# Designing a minibinder against a Kribbella immunity protein

How can a small helical protein grip a surface made largely of loops? The target here, an Immunity protein 35 domain-containing protein from Kribbella, presents glycine-rich turns beside aromatic and aliphatic side chains. Glycine offers little besides backbone, so a binder must combine hydrogen bonding with nonpolar fit.

Target sequence: MRLTDARAAAATFLESIEPPGEPLRLATDDEHVADVGWAWVFAWSTAQWFDTGEGHPPLGGGPIVVVKSTRDTWMLGSATPYEEQLKVYAAERGLEHTDPGAEAATELAAWLTAQGPVTVTPADLATWRRRDVGDWWLFEMPGITDTMFLVGEAVVYEFHPSRMSVDEALAAAGGTG

Starting binder, 68 residues: LSLPEEYYRRFMEAARRMKSREELLEAARRIVDESGIEDPEEKEKIALALIDYPPPGFPLKEWIRINR

A model of the two together, with the target as the first chain:
Amino acid sequence: MRLTDARAAAATFLESIEPPGEPLRLATDDEHVADVGWAWVFAWSTAQWFDTGEGHPPLGGGPIVVVKSTRDTWMLGSATPYEEQLKVYAAERGLEHTDPGAEAATELAAWLTAQGPVTVTPADLATWRRRDVGDWWLFEMPGITDTMFLVGEAVVYEFHPSRMSVDEALAAAGGTG
Amino acid sequence: LSLPEEYYRRFMEAARRMKSREELLEAARRIVDESGIEDPEEKEKIALALIDYPPPGFPLKEWIRINR
């Protein structure tokens, strides 16, 4: 599940618990979202708190968890440690530490194979550095290659970091969708 | 649950320096004590609620890590 889909699930959850006359919103900044491997975690508050900074956020609700594989959505609570709650949930459901970007690696391998002449498998990419950048996975080709790939839903965007920053590449890749 | 804004802001400033859930909760309990709320059950509920939300600009991943 990509960040955009997870954000939509979390927003739907917030609407389901929203008090009458008190709109709730997810925090939009990247630093207020966490990827824990098998789930996305979102900070949230009232629209009033985000717009004005007056008073305090609602007391008694923690971050929202969205499970990548099932779309299950719930709220962490502070009565027990967050890491313990996450571990218990994962253990009860057999959620192992998921291989980050496995689906994106499969797409990139297929794309590279299509460029030819060598067949590339997801295993060939196992050592490539990668990170989740929201709706895209960023892959770094190993060695002195000056080559990176943004891997989105059914699309691969190749770029050269010496000529284009990751932020510029994200803007260019988003323009193709 | 509510807490006067001054005490909420003081907790948020203190929380930025905390390295563990124990430190966070101790700081929250101290702030709630200073606020003048007297009911022990209400005080503990507010203290636990204070550590639910990271300070503005504090990375959520780091908050999850220290609030373990």

All structures and outcomes below are computed by a structural model, so they are plausible but untested by experiment. Each step makes one change to the current lead, the best design so far, and is judged against it.

## Step 1: R9Y

Binder R9, in helix 1, hydrogen bonds to the backbone of target G53. With tyrosine here, the design ranks lower. The model finds no reliable placement for the variant. A rigid ring probably cannot reach the backbone as flexible arginine does, so R9 stays.

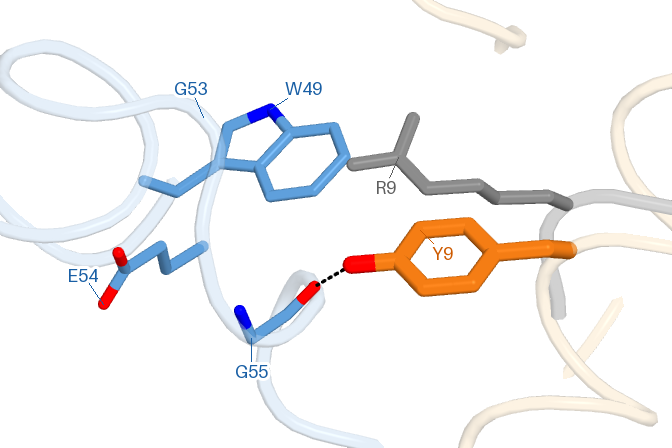
R9Y near target W49, G53, E54 and G55, with the old side chain gray, the new one orange and target residues blue. Dashes in these pictures mark polar contacts in a single prediction; the text follows the consensus of the predictions, so the two can differ.

## Step 2: D52A

In helix 3, binder D52 lies against target G61 and G62 and hydrogen bonds to G61, S78 and Y82. On changing it to alanine, the modelled interface improves greatly, and this becomes the current lead.

A52 rests on target G60 and keeps the backbone bond to Y82. Binder A49 gains a backbone bond with target G60, and binder R21 gains one to the backbone of target A79. Aspartate's hydrogen bonds may not have repaid the cost of burying its charge, while a methyl group seems to let the helix settle against the loop.

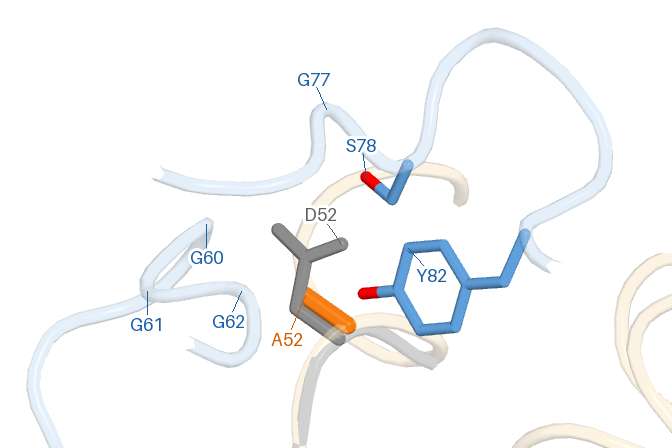
D52A among target G60, G61, G62, G77, S78 and Y82.

## Step 3: P59K

Binder P59, a loop residue, only grazes target E31. The lysine variant ranks worse and is dropped. K59 does lie against E31, but binder I64 and N67 lose contacts with target Y82 and E83, respectively. Proline's stiffness may help position helix 4, which follows it.

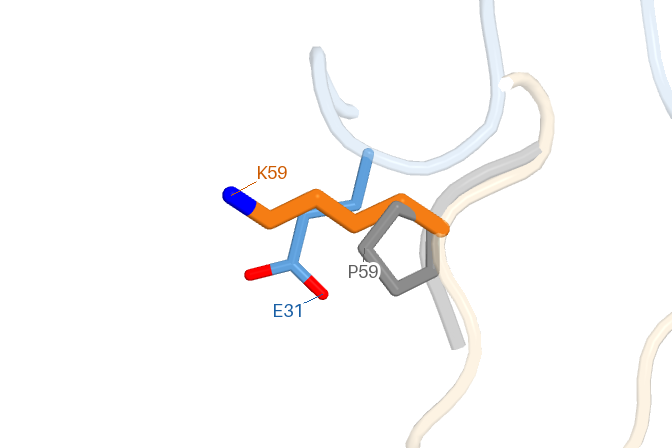
P59K beside target E31.

## Step 4: I51L

Binder I51, in helix 3, makes only faint contact with target S78 and Y82. Leucine ranks higher and joins A52 in the current lead.

Its own contacts are just as faint, so they do not explain the gain. Elsewhere, binder Y53 picks up target H32, and binder N67 adds a hydrogen bond to the backbone of target Y82, while a couple of other contacts lapse. Leucine suits helices better than β-branched isoleucine does, which may be the benefit.

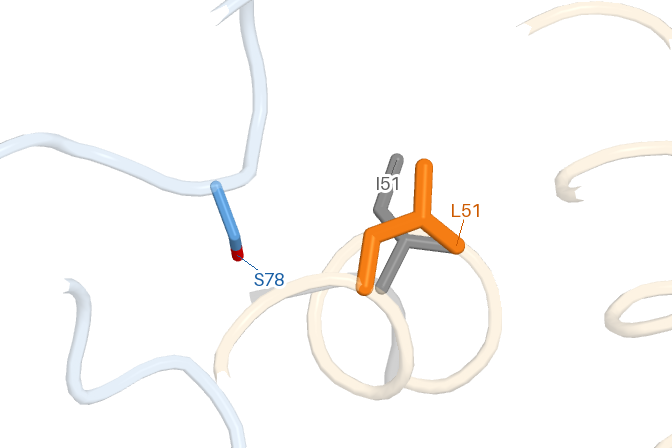
I51L next to target S78.

## Step 5: F58L

Binder F58 sits in a loop and brushes target E31. With leucine, the ranking is essentially level, and the current lead keeps F58. L58 has no lasting target contact, and binder N67 loses two hydrogen bonds. The ring appears to contribute little directly.

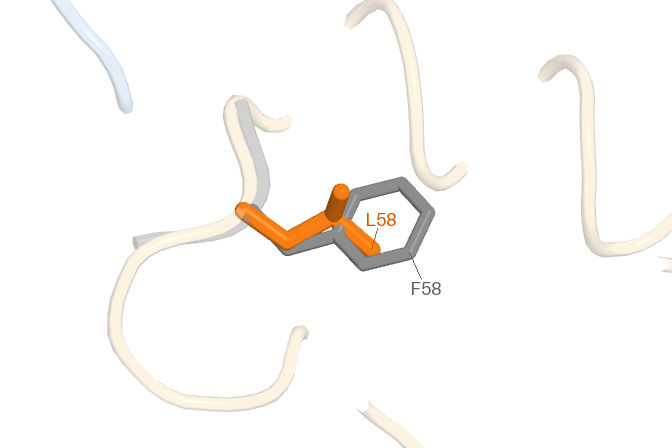
F58L, with no target residue near enough to be drawn.

## Step 6: L51E

Binder L51 lies at the fringe of target S78 and Y82. Glutamate in its place ranks far lower, with no dependable binding geometry. Since isoleucine and leucine both work with little target contact, the position probably needs a nonpolar side chain to support the binder's own structure. L51 remains.

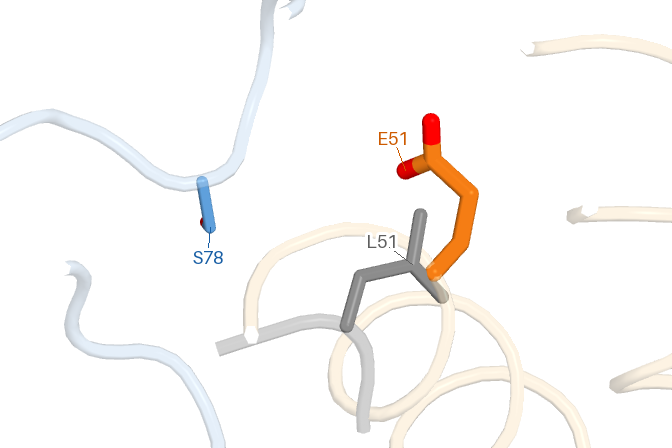
L51E close to target S78.

## Step 7: R21H

From helix 2, binder R21 hydrogen bonds to the backbone of target S78 and A79 and lies along T80 and P81. Histidine ranks worse, so arginine stays.

H21 keeps all of these contacts except the bond to A79. Binder E5 and R9 also lose their bonds to target G55 and G53. A shorter, mostly neutral ring probably cannot serve two backbone carbonyls at once.

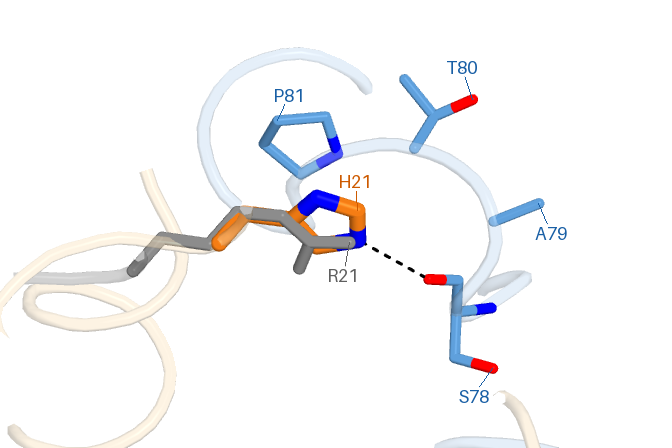
R21H along target S78, A79, T80 and P81.

## Step 8: L50F

Binder L50, in helix 3, has only glancing contact with target L59. With phenylalanine, the modelled interface deteriorates sharply, and the change is discarded.

The ring does rest on L59, but binder R21 loses its bonds to target S78 and A79 and its contact with T80. The added bulk may shift the helices, trading a valuable anchor for one nonpolar contact.

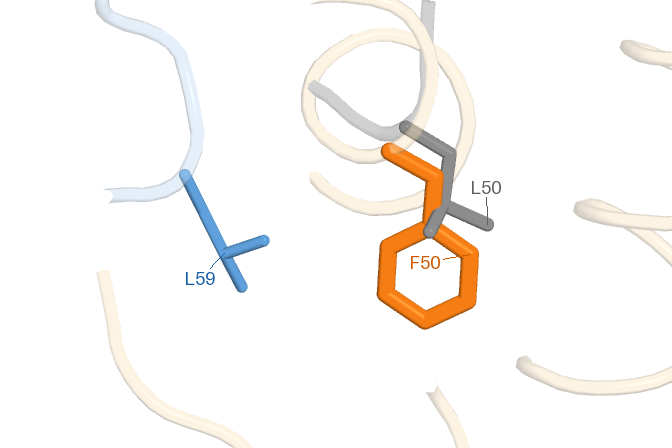
L50F beside target L59.

## Step 9: Y8M

Binder Y8, in helix 1, lies against target H56 and P57. The methionine variant ranks much worse, and Y8 is retained.

M8 touches target H56 and L59 but leaves P57, and the backbone bond from binder L3 to target H56 disappears. A flat aromatic ring likely matches histidine and proline better than a flexible chain can.

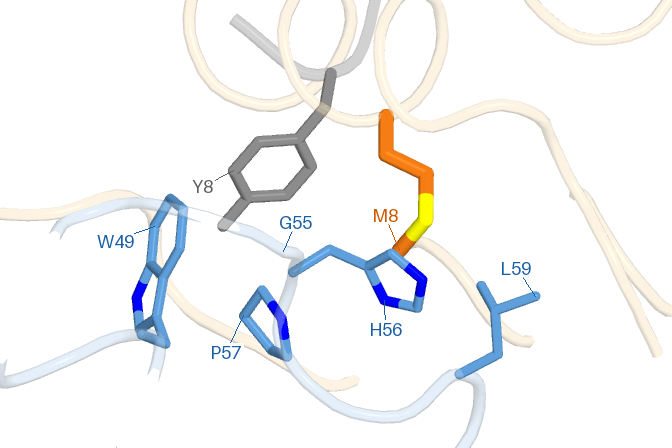
Y8M amid target W49, G55, H56, P57 and L59.

## Step 10: R21E

Binder R21, which spans target S78 to P81, now becomes glutamate. The design ranks far lower, and the model cannot place it with confidence. A carboxylate cannot donate hydrogen bonds to backbone carbonyls. Together with the milder loss for histidine, this suggests a need for a long, positively charged donor, and R21 is kept.

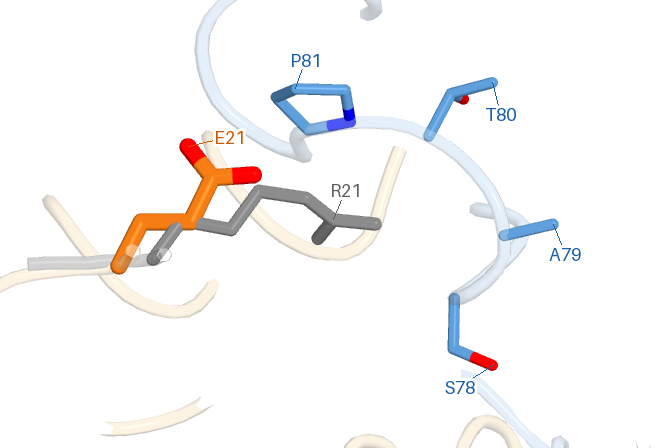
R21E, laid onto the earlier design's pose, with target S78, A79, T80 and P81.

## Step 11: G57H

Binder G57 is a loop residue in marginal contact with target E31. Histidine here ranks lower and is not adopted. It forms no persistent target contact, while binder R9 lets go of target G53 and binder I64 of target Y82. The loop may need a backbone shape that glycine adopts most easily.

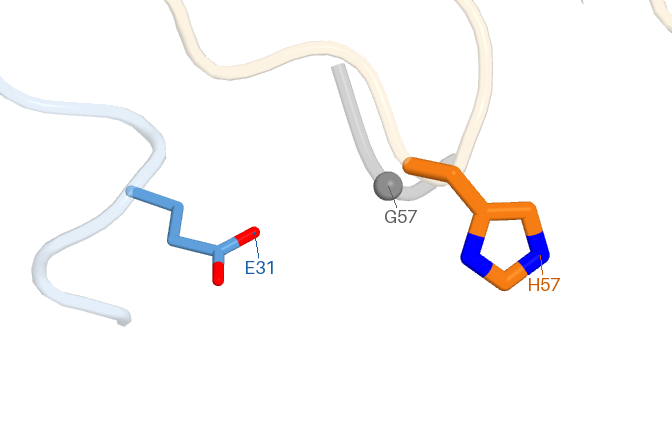
G57H near target E31.

## Step 12: I64S

In helix 4, binder I64 nestles against target V41 and Y82. Changing it to serine ranks far worse, and no trustworthy pose emerges. Small, polar serine would presumably leave this hydrophobic patch poorly covered. The current lead holds on to I64.

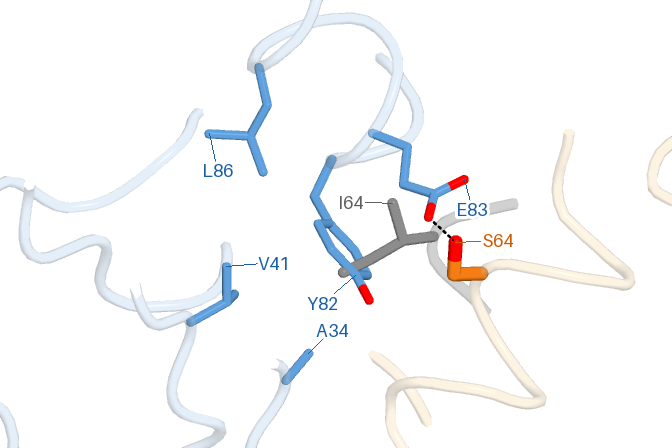
I64S facing target A34, V41, Y82, E83 and L86.

## Step 13: L48M

Binder L48, in helix 3, touches target A79 and hydrogen bonds through its backbone to target S78. Methionine leaves the ranking about where it was, so L48 stays. Both contacts survive, as expected when the bond comes from the main chain and the side chains are similar in size and character.

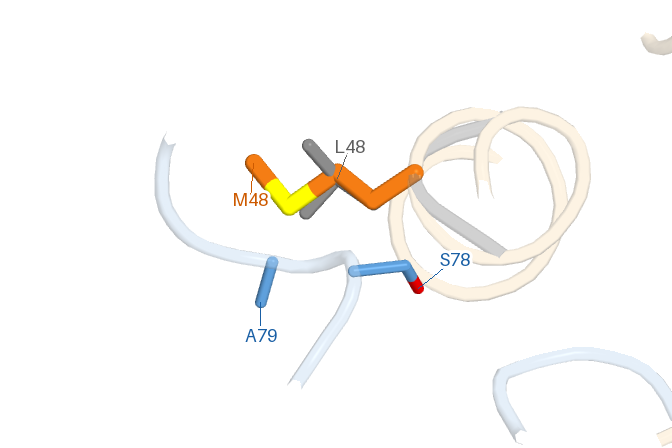
L48M by target S78 and A79.

## Step 14: L1A

The binder's first residue, L1, leans on target L59. Alanine ranks about the same, and the current lead is unchanged. A1 only skims target H56 and L59. Chain ends are often mobile, which may be why this contact is worth little.

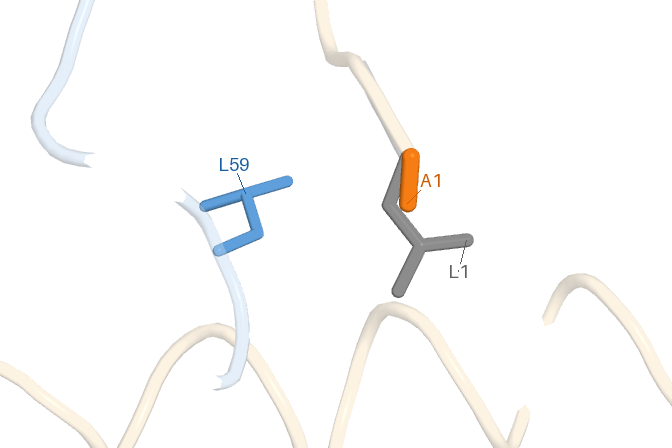
L1A next to target L59.

## Step 15: A52L

Binder A52 sits against target G60 and G61, with a backbone bond to Y82. When it becomes leucine, the modelled interface deteriorates severely, so alanine remains.

L52 touches more of the target, including L59, G61, G62 and S78. However, the bonds from binder A49 to target G60 and from binder R21 to target A79 vanish. These are the bonds that appeared when alanine replaced aspartate, suggesting that either larger side chain holds the helix away from the loop.

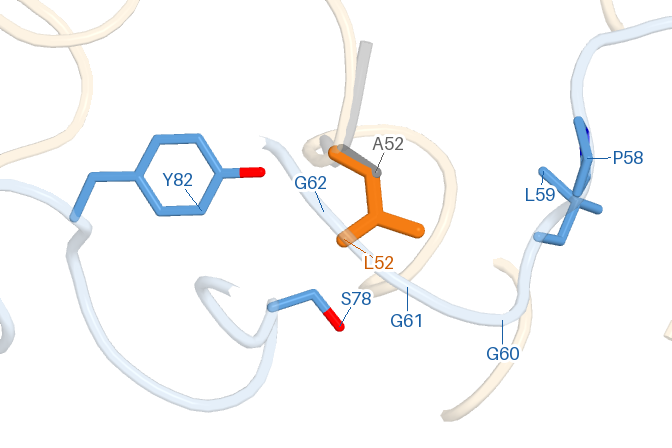
A52L among target P58, L59, G60, G61, G62, S78 and Y82.

## Step 16: A49S

Binder A49, in helix 3, contacts target L59 and shares a backbone-to-backbone hydrogen bond with target G60. Serine ranks lower and is set aside.

S49 still touches L59, but now bonds to the G60 backbone through its side chain. Binder A52 loses target G60, and binder Y53 moves from target H32 and W49 toward W44 and G62. The hydroxyl seems to disturb the close backbone pairing.

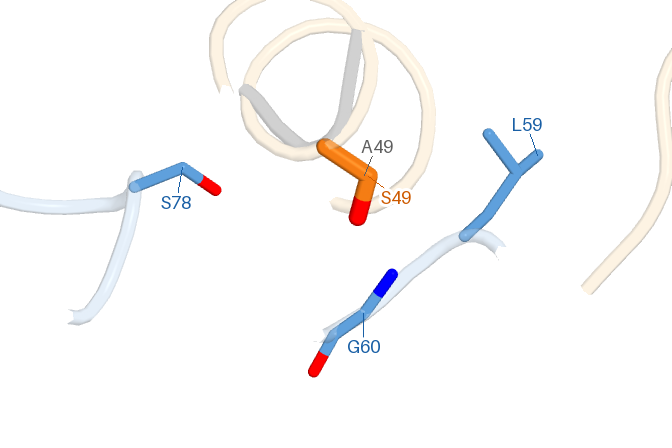
A49S with target L59, G60 and S78.

## The resulting design

The best design overall carries D52A and I51L. It ranks far higher than the start, and its predicted interface is confident.

Final sequence: LSLPEEYYRRFMEAARRMKSREELLEAARRIVDESGIEDPEEKEKIALALLAYPPPGFPLKEWIRINR

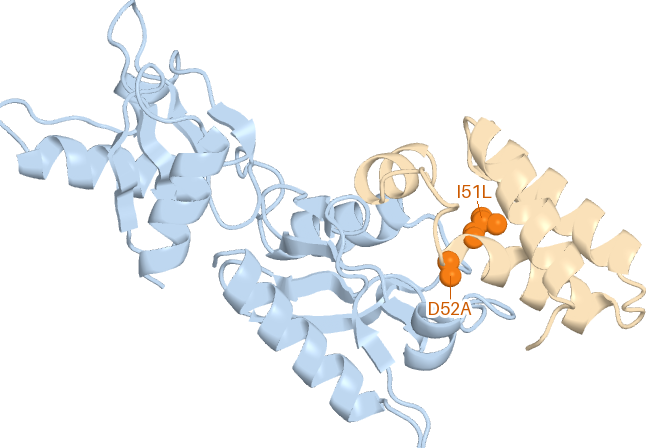
The whole final complex, with the target pale blue, the binder pale orange and side chains that differ from the start as orange spheres.

## What this target wants from a binder

The predictions favor a close approach to the target's glycine-rich loop, with alanine at binder positions 49 and 52 and a backbone bond to target G60. They also favor arginine at binder positions 9 and 21, reaching the target backbone at G53 and at S78 and A79.

Nonpolar contacts complete the modelled interface: aromatic Y8 of the binder against target H56 and P57, and aliphatic I64 against target V41 and Y82. Binder Y53, L60 and N67 also make extensive contacts, though none was varied. At the margins, leucine is preferred at binder positions 50 and 51, glycine at 57 and proline at 59, while positions 1, 48 and 58 tolerate the nonpolar changes tried.

The predictions disfavor acidic side chains at binder positions 21, 51 and 52, added bulk at 50 and 52, and serine at 49 or 64. Above all, they disfavor new side-chain contacts that come at the expense of hydrogen bonds to the target's backbone.